Researcher: The target is a secoisolariciresinol dehydrogenase-like protein from rosids.

Target sequence: MIMLEGKVAIITGGASGVGESTGRLFIRHDAKVIIADIQDTLGLALCEELGSDQDNLSYVHCDVTQEPDVQNVVDTAISRAMIPARRGCILFTASVYSVTSGNLSYPYTTSKHAVVGLAKNLSVELGQNGIRVNYVSPFMMATPLNMKCTGMERKRVVEVASMAAVLKGTVLEPEDVADAALYLASDESKYVNGVNLVVDGGYSVTNPTLPTVLRSYMSDQ

Starting minibinder sequence: GPTLEEAKEARAKGEGGDAEPIPVSNDPSENGEDDDDKTPAEIIAATNAHAAATIRIIILFFEIEFGDDPDNPTLIFLRELLKALESA

A model of the two together, with the target as the first chain:
């Protein structure tokens, strides 16, 4: 069983979506978790649900654009765990659009491809200090943000994702991405560095349009 | 647990705890920002801000472990990268 005992996860954007699922999973696997987010109501509610006074979960208000907020996150981590800096791992959440063309959101696709370049450079530089850098690139999911951005209800997002998916019979959930993060955070992945772990059911492997069109023509005979 | 200054002193003496940090940087869209209302430059800036925050966290951990050494090549690299991300 993968365990994160003796590790402290600092999860930016951790009050909702993939970040929340990652935090919940890491807690179940004995990590200490610090949720850094601007969504105070959600973050504090998560702590009340999962934590106690000597618990393994803390929430820190953090606008990632504000340096004092980022400093406070680090200070909190140190106060709770006295974290050594000579080892560690860093996880970026990218997107399947870090490896394929995006649909209608070209700035988003550009930004996610740039994260891949950043993570590769960091993995080489920080590897000299025993720090691994990896990233997870998920397919479309029904997260609160995705539903807001698309204007679609959960049911519709799931339907669209299912229609576009290569892997049928299952739907990607935030918990599946958290499972990938768990592996990359664990000692079981100690030699995995600089990797984009794509969690997309094969969506980015190929474009299924040609096989589909060919089958349509062949069945009309 | 120890105060911040006590933790810094213990690390400088090689006496800290053994906790391993796992900074996890989530997608900027997961922080409640919405693409509907943003220009392309704003979307790129939001992504850069999350990357910059992660790099800042790493810098702070390195400063605690090794001190604010202006000749540390890893700190030099991280600070130049941070500057580039914040000025973009």
């Amino acid at each position: 069983m993968i365990m994160l005992e003796g590790k402290v996860a600092i999860i930016t954007g951790g009050a909702s979506g993939v970040g929340e699922s990652t935090g919940r999973l890491f807690i179940r696997h004995d990590a200490k978790v610090i949720i850094a987010d601007i969504q105070d109501t959600l973050g504090l509610a998560l702590c009340e649900e999962l934590g106690s006074d000597q618990d393994n979960l803390s929430y820190v208000h953090c606008d990632v654009t504000q340096e004092p907020d980022v400093q406070n996150v680090v200070d909190t981590a140190i106060s709770r765990a006295m974290i050594p800096a000579r080892r560690g791992c860093i996880l970026f959440t990218a997107s399947v659009y870090s490896v394929t063309s995006g649909n209608l959101s070209y700035p988003y696709t550009t930004s996610k491809h740039a994260v891949v370049g950043l993570a590769k450079n960091l993995s080489v530089e920080l590897g000299q200090n025993g720090i691994r850098v990896n990233y997870v690139s998920p397919f479309m999911m029904a997260t609160p943000l995705n539903m807001k951005c698309t204007g679609m209800e959960r049911k519709r997002v799931v339907e669209v994702a299912s229609m576009a998916a290569v892997l049928k019979g299952t739907v990607l959930e935030p918990e599946d991405v958290a499972d990938a993060a768990l592996y990359l955070a664990s000692d079981e992945s100690k030699y995995v560095n600089g990797v984009n772990l794509v969690v997309d059911g094969g969506y980015s492997v190929t474009n299924p349009t040609l096989p589909t069109v060919l089958r349509s023509y062949m069945s009309d005979q | 647990g120890p105060t911040l200054e006590e933790a810094k002193e213990a690390r400088a003496k090689g006496e800290g705890g053994d906790a391993e940090p796992i900074p996890v940087s989530n997608d900027p869209s997961e922080n409640g920002e919405d693409d509907d209302d943003k220009t392309p430059a704003e979307i790129i800036a939001a992504t850069n801000a999350h990357a910059a925050a992660t790099i800042r966290i790493i810098i702070l951990f390195f400063e605690i472990e090794f001190g604010d050494d202006p000749d540390n090549p890893t700190l030099i690299f991280l600070r130049e990268l941070l500057k580039a991300l914040e000025s973009a």

Modeller: All structures and changes in binding discussed here are computed predictions, not experimental observations.

Researcher: What does p.Glu33Lys do in the starting binder?

Modeller: Predicted binding is essentially unchanged. Binder position 33 lies in a loop, and neither glutamate nor lysine keeps a lasting hold on the target, which may be why reversing the charge matters so little. The starting design remains the running best.

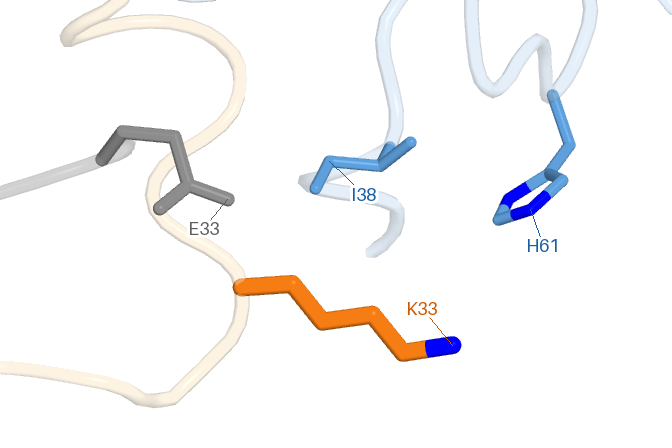
Binder edit p.Glu33Lys near target Ile38 and His61, with the old binder overlaid on the new pose; the old side chain is gray, the new one orange and target residues blue. Here and below, any dashes link polar atoms that lie close in one sampled model; the discussion ignores those that don't recur across predictions.

Researcher: How does p.Arg11Phe fare?

Modeller: It is disfavored by the calculation. Arg11, in the binder's first helix, rests against target Pro84. With phenylalanine there, the binder cannot be placed reliably, so there are no new contacts to explain the setback. The edit is dropped.

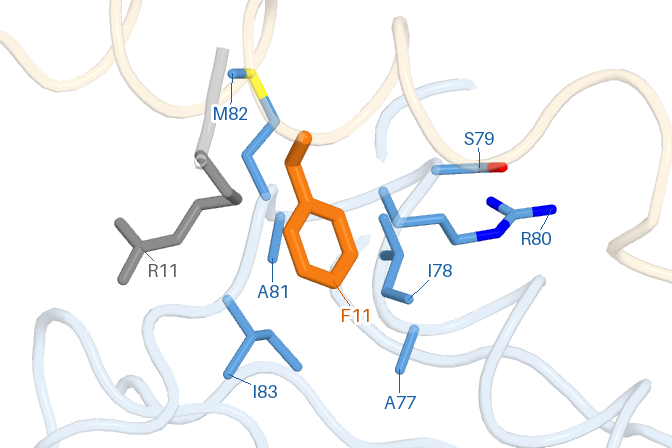
Binder edit p.Arg11Phe, overlaid on the earlier design's pose, with target Ala77 through Ile83.

Researcher: What about p.Glu65Trp, in the second helix?

Modeller: It outperforms the starting design in silico and becomes the running best. Glutamate touches only target Ala85. Tryptophan lies against target Ala85, Arg86 and Ile131, hydrogen-bonds to the backbone of Pro84 and Ala85, and bonds to Arg86 through its own backbone. A broad ring with a hydrogen-bond donor seems to suit this loop's nonpolar surfaces and available backbone.

Neighboring contacts shift too. Binder Ala19 gains a backbone bond to target Ala85, and binder Glu20 a salt bridge to target Arg87. Binder Ala10 meets target Ile83 as binder Pro21 and Phe61 leave it, and binder Arg11 lets go of target Pro84.

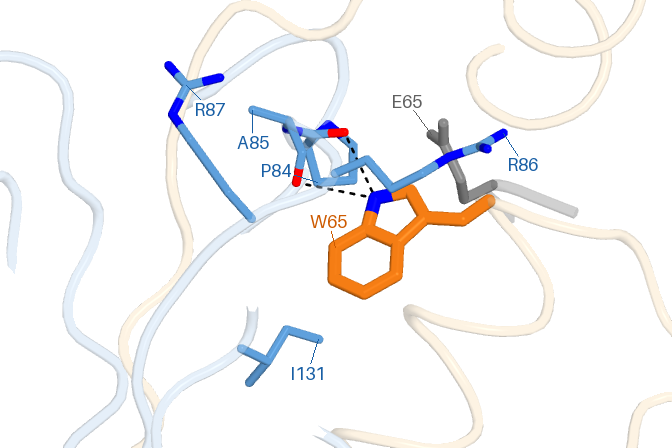
Binder edit p.Glu65Trp with target Pro84, Ala85, Arg86, Arg87 and Ile131.

Researcher: And p.Pro23Ile, in the binder's strand?

Modeller: This is predicted to strengthen binding, and it joins Trp65 in the running best. Proline already contacts target Ile90 and pairs with the backbone of target Leu91. Isoleucine keeps both and adds a backbone hydrogen bond to target Cys89. The likely reason is that proline has no amide hydrogen to donate, whereas isoleucine has one and also favors strand geometry. Next door, binder Ile22 picks up target Phe26.

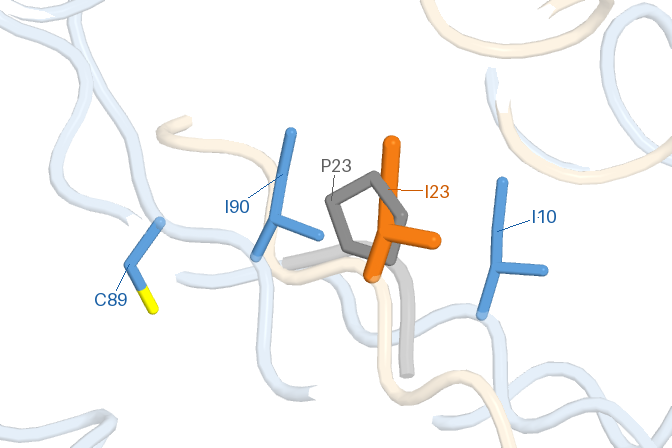
Binder edit p.Pro23Ile with target Ile10, Cys89 and Ile90.

Researcher: What happens with p.Ile44Lys?

Modeller: It comes out far behind the running best in the prediction and is discarded. Ile44, in the binder's second helix, only grazes target Pro107 and Ser111, and the lysine design yields no trustworthy arrangement. Such light contact does not explain so large a loss. Isoleucine might support the binder's own fold, or a charge might be unwelcome here.

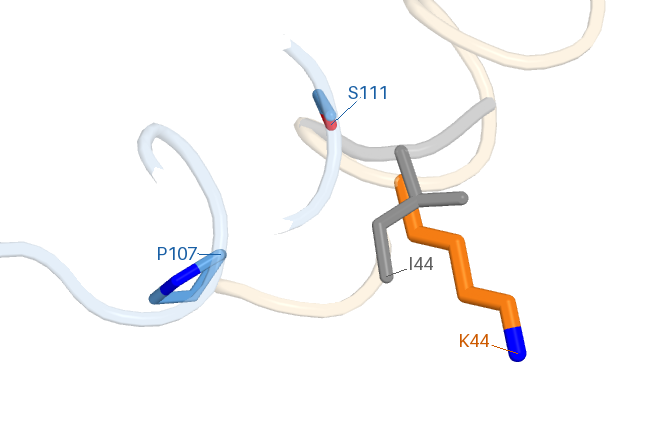
Binder edit p.Ile44Lys, overlaid on the earlier design's pose, with target Pro107 and Ser111.

Researcher: What does the model make of p.Glu33Met?

Modeller: Predicted binding stays about level, so the edit is not kept. In the running best, the binder's loop residue Glu33 touches target Gln39; methionine meets target Met140 instead. Elsewhere, binder Trp65 gains contact with target Pro84, and binder His50 loses a hydrogen bond to target Thr12. With lysine also neutral, this position appears tolerant.

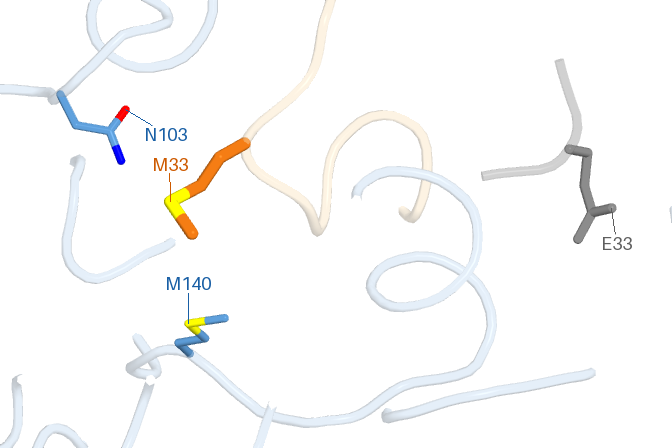
Binder edit p.Glu33Met with target Asn103 and Met140, the old binder overlaid on the new pose.

Researcher: How does p.His50Trp compare?

Modeller: It is favored by the calculation and enters the running best. Histidine, in the binder's second helix, hydrogen-bonds to target Thr12. Tryptophan gives that up and settles against Val115 on a target helix, suggesting that nonpolar bulk is worth more here than the polar bond.

Other shifts may contribute: binder Val24, Pro28 and Phe61 gain contact with target Thr22, Val64 and Val74, respectively. Binder Val24 also loses a hydrogen bond to target Thr12, and binder Glu33 leaves target Gln39.

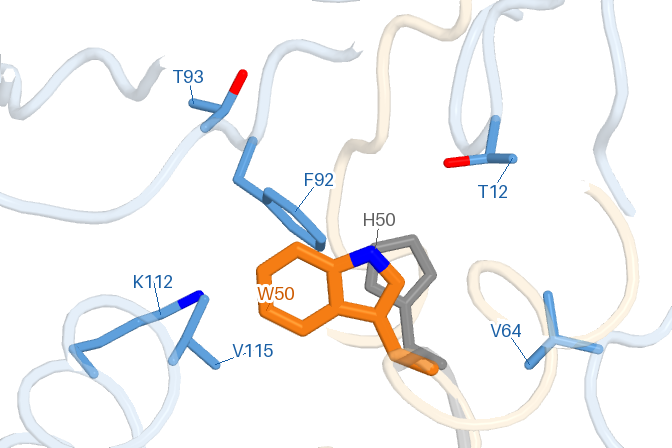
Binder edit p.His50Trp with target Thr12, Val64, Phe92, Thr93, Lys112 and Val115.

Researcher: What about p.Asp18Leu, in the loop before the strand?

Modeller: Predicted binding is much the same, and Asp18 stays. Aspartate pairs its backbone with that of target Ile83, while leucine instead makes nonpolar contact with target Ile83 and Ala85. Binder Trp65 gains target Pro84, but binder Phe66 loses target Asn129. These exchanges plausibly cancel.

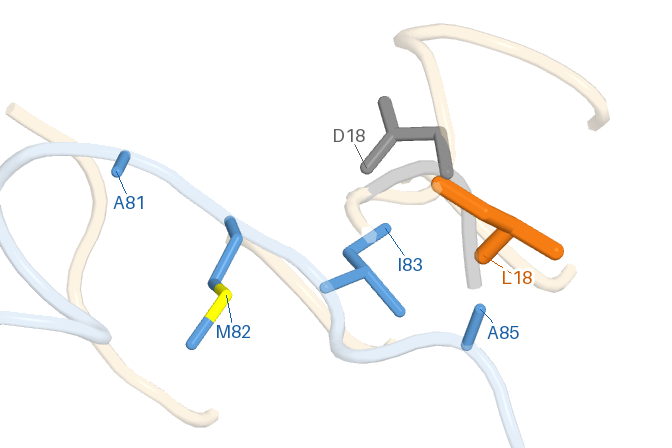
Binder edit p.Asp18Leu with target Ala81, Met82, Ile83 and Ala85.

Researcher: Does p.Glu15Lys make a difference?

Modeller: The prediction shows no appreciable change. Glu15, in a binder loop, merely brushes target Ile83, and lysine finds no consistent partner. Neither charge seems to contribute much, and the running best stands.

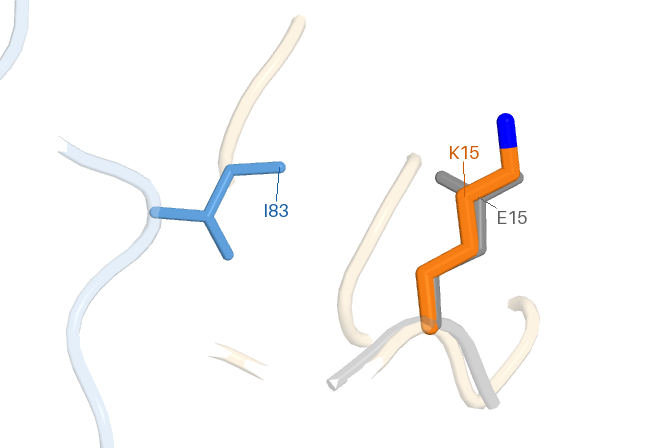
Binder edit p.Glu15Lys with target Ile83.

Researcher: And p.Ala10Ser, in the first helix?

Modeller: It roughly ties with the running best in silico and is left out. Binder Ala10 sits against target Ile83, which the more polar serine only skims. That small nonpolar contact apparently carries little weight.

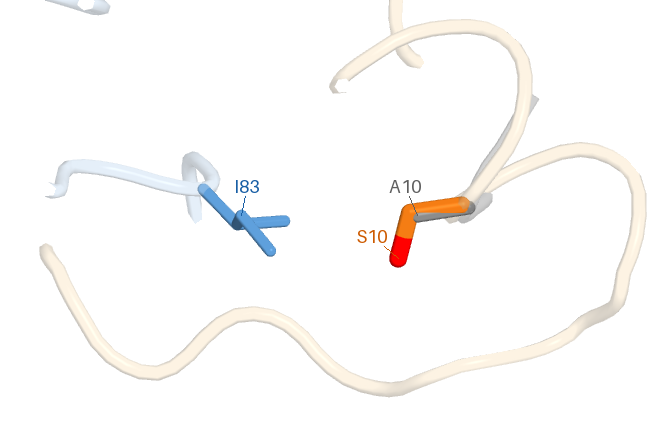
Binder edit p.Ala10Ser with target Ile83.

Researcher: What is the result for p.Thr47Tyr?

Modeller: Predicted binding is about unchanged, so threonine is retained. From the binder's second helix, Thr47 touches and hydrogen-bonds to target Ser111. Tyrosine spreads across target Ser111, Ala114 and Val115 but lacks that bond, and binder Leu81 loses contact with target Leu118. The added surface may only make up for those losses.

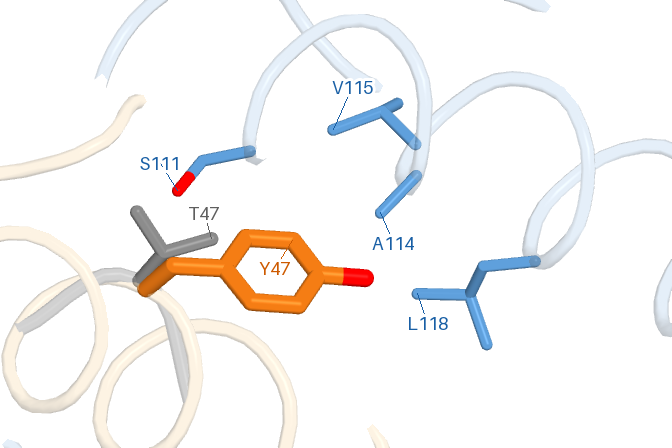
Binder edit p.Thr47Tyr with target Ser111, Ala114, Val115 and Leu118.

Researcher: How does p.Ile58Asp do?

Modeller: It is predicted to weaken binding greatly and is rejected. Ile58, in the binder's second helix, nestles against target Ile90 and Leu126. The aspartate design has no dependable placement on the target. Most likely the edit removes hydrophobic packing and forces a charge away from water, among side chains that cannot compensate for it.

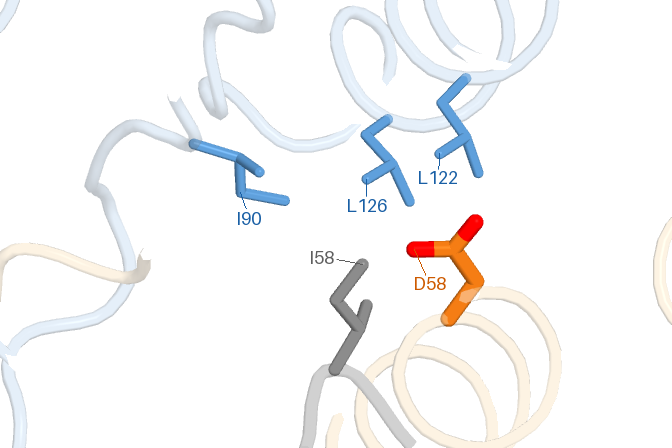
Binder edit p.Ile58Asp, overlaid on the earlier design's pose, with target Ile90, Leu122 and Leu126.

Researcher: What about p.Arg11Tyr?

Modeller: Predicted binding is improved, and this design becomes the running best. By now binder Arg11 has no persistent partner on the target. Tyrosine lies against target Ile83 and Arg86 and hydrogen-bonds to the backbone of Pro84 and Arg86. Binder Pro2 and Ala7 also reach target Ile83, while binder Ala10 leaves it and binder Phe61 loses target Val74.

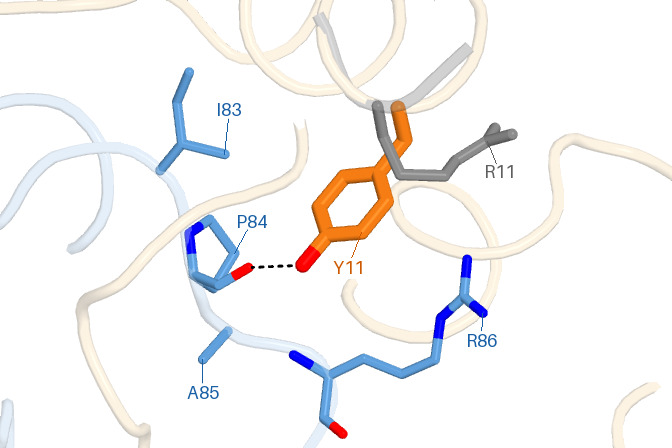
Binder edit p.Arg11Tyr with target Ile83, Pro84, Ala85 and Arg86.

Researcher: Phenylalanine at binder position 11 falls behind, so what should I expect from adding a hydroxyl in p.Phe62Tyr?

Modeller: At position 62, predicted binding hardly moves, and the edit is not adopted. From the binder's second helix, both rings contact target Leu126, Asn129 and Ile131. Tyrosine adds a hydrogen bond to Asn129, which perhaps only replaces bonds to water.

At position 11, the hydroxyl may well matter by anchoring the ring to the target's backbone. But the phenylalanine design lacks Trp65, Ile23 and Trp50, so that comparison does not isolate it.

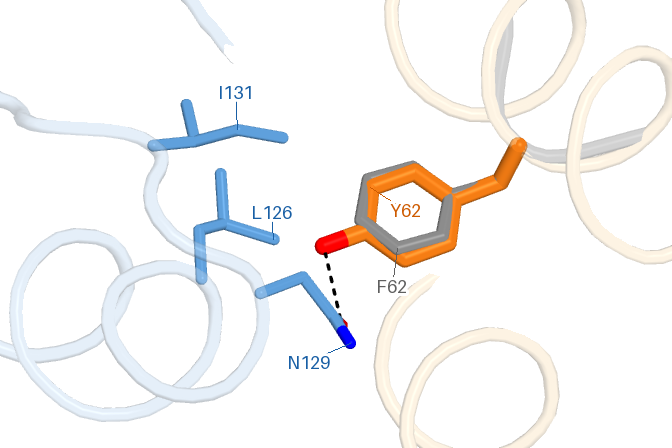
Binder edit p.Phe62Tyr with target Leu126, Asn129 and Ile131.

Researcher: How does p.Ser25Asn fare in the strand?

Modeller: It underperforms the running best in silico, so serine stays. Both residues pair with the backbone of target Leu91 and Thr93 and touch target Phe92. Binder Val24 loses target Thr22, while binder Glu33 gains target Ile38. These contacts do not clearly explain the drop, though asparagine is larger and generally less suited to strands.

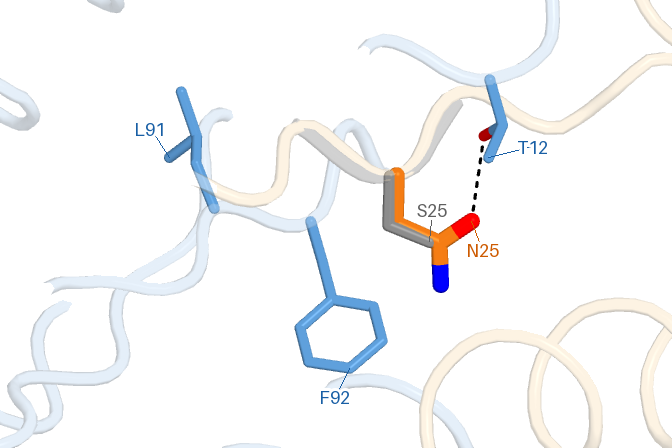
Binder edit p.Ser25Asn with target Thr12, Leu91 and Phe92.

Researcher: And p.Asp35Thr?

Modeller: The calculation shows no real preference, and the running best is unaltered. At this binder loop position, aspartate and threonine alike make only glancing contact with target Lys148. The negative charge therefore seems to gain little from that lysine.

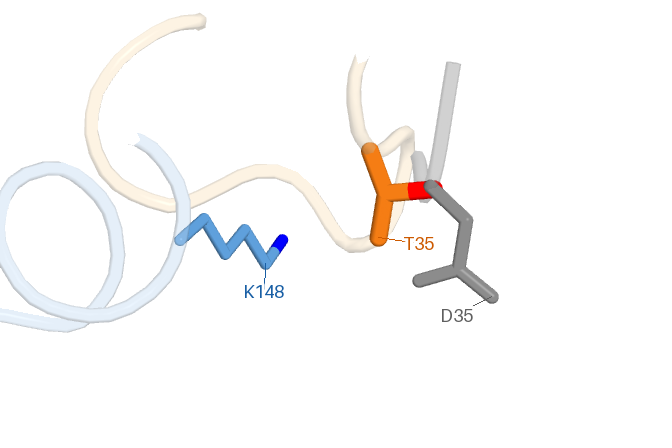
Binder edit p.Asp35Thr with target Lys148.

Researcher: Which design is best overall?

Modeller: The one carrying p.Arg11Tyr + p.Pro23Ile + p.His50Trp + p.Glu65Trp. It comes out far ahead of the start in the prediction, with a confidently modelled interface.

Its sequence is: GPTLEEAKEAYAKGEGGDAEPIIVSNDPSENGEDDDDKTPAEIIAATNAWAAATIRIIILFFEIWFGDDPDNPTLIFLRELLKALESA

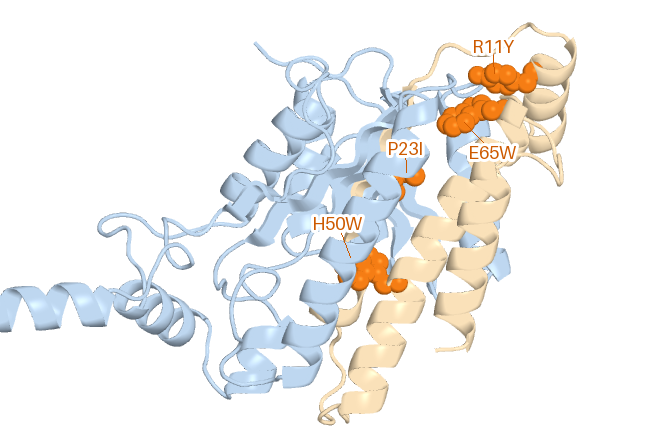
The whole final complex, with the target pale blue, the binder pale orange and side chains that differ from the start as orange spheres.

Researcher: What does this target want from a binder?

Modeller: The predictions favor a strand, binder residues 20 to 26, that pairs its backbone with target Gly6 to Thr12 and Cys89 to Thr93. Position 23 does better with a strand-friendly residue that can donate a backbone bond, and position 25 with serine than asparagine. Around the strand, binder Glu20 forms salt bridges with target Lys7 and Arg87, and binder Asp27 and Glu30 with target Lys112.

They also favor a largely hydrophobic face on the second helix: binder Trp50 against target Val115, binder Ile58 against target Ile90 and Leu126, and an aromatic ring at binder position 62. At the target's Ile83 to Arg86 loop, they favor rings that can also hydrogen-bond to backbone, as binder Tyr11 and Trp65 do.

The calculations argue against aspartate at binder position 58, lysine at 44 and, at least in the starting design, phenylalanine at 11. The edits tried at binder loop positions 15, 18, 33 and 35 offer no predicted gain, and neither does tyrosine at 47 or 62, so an extra contact alone does not ensure a better design.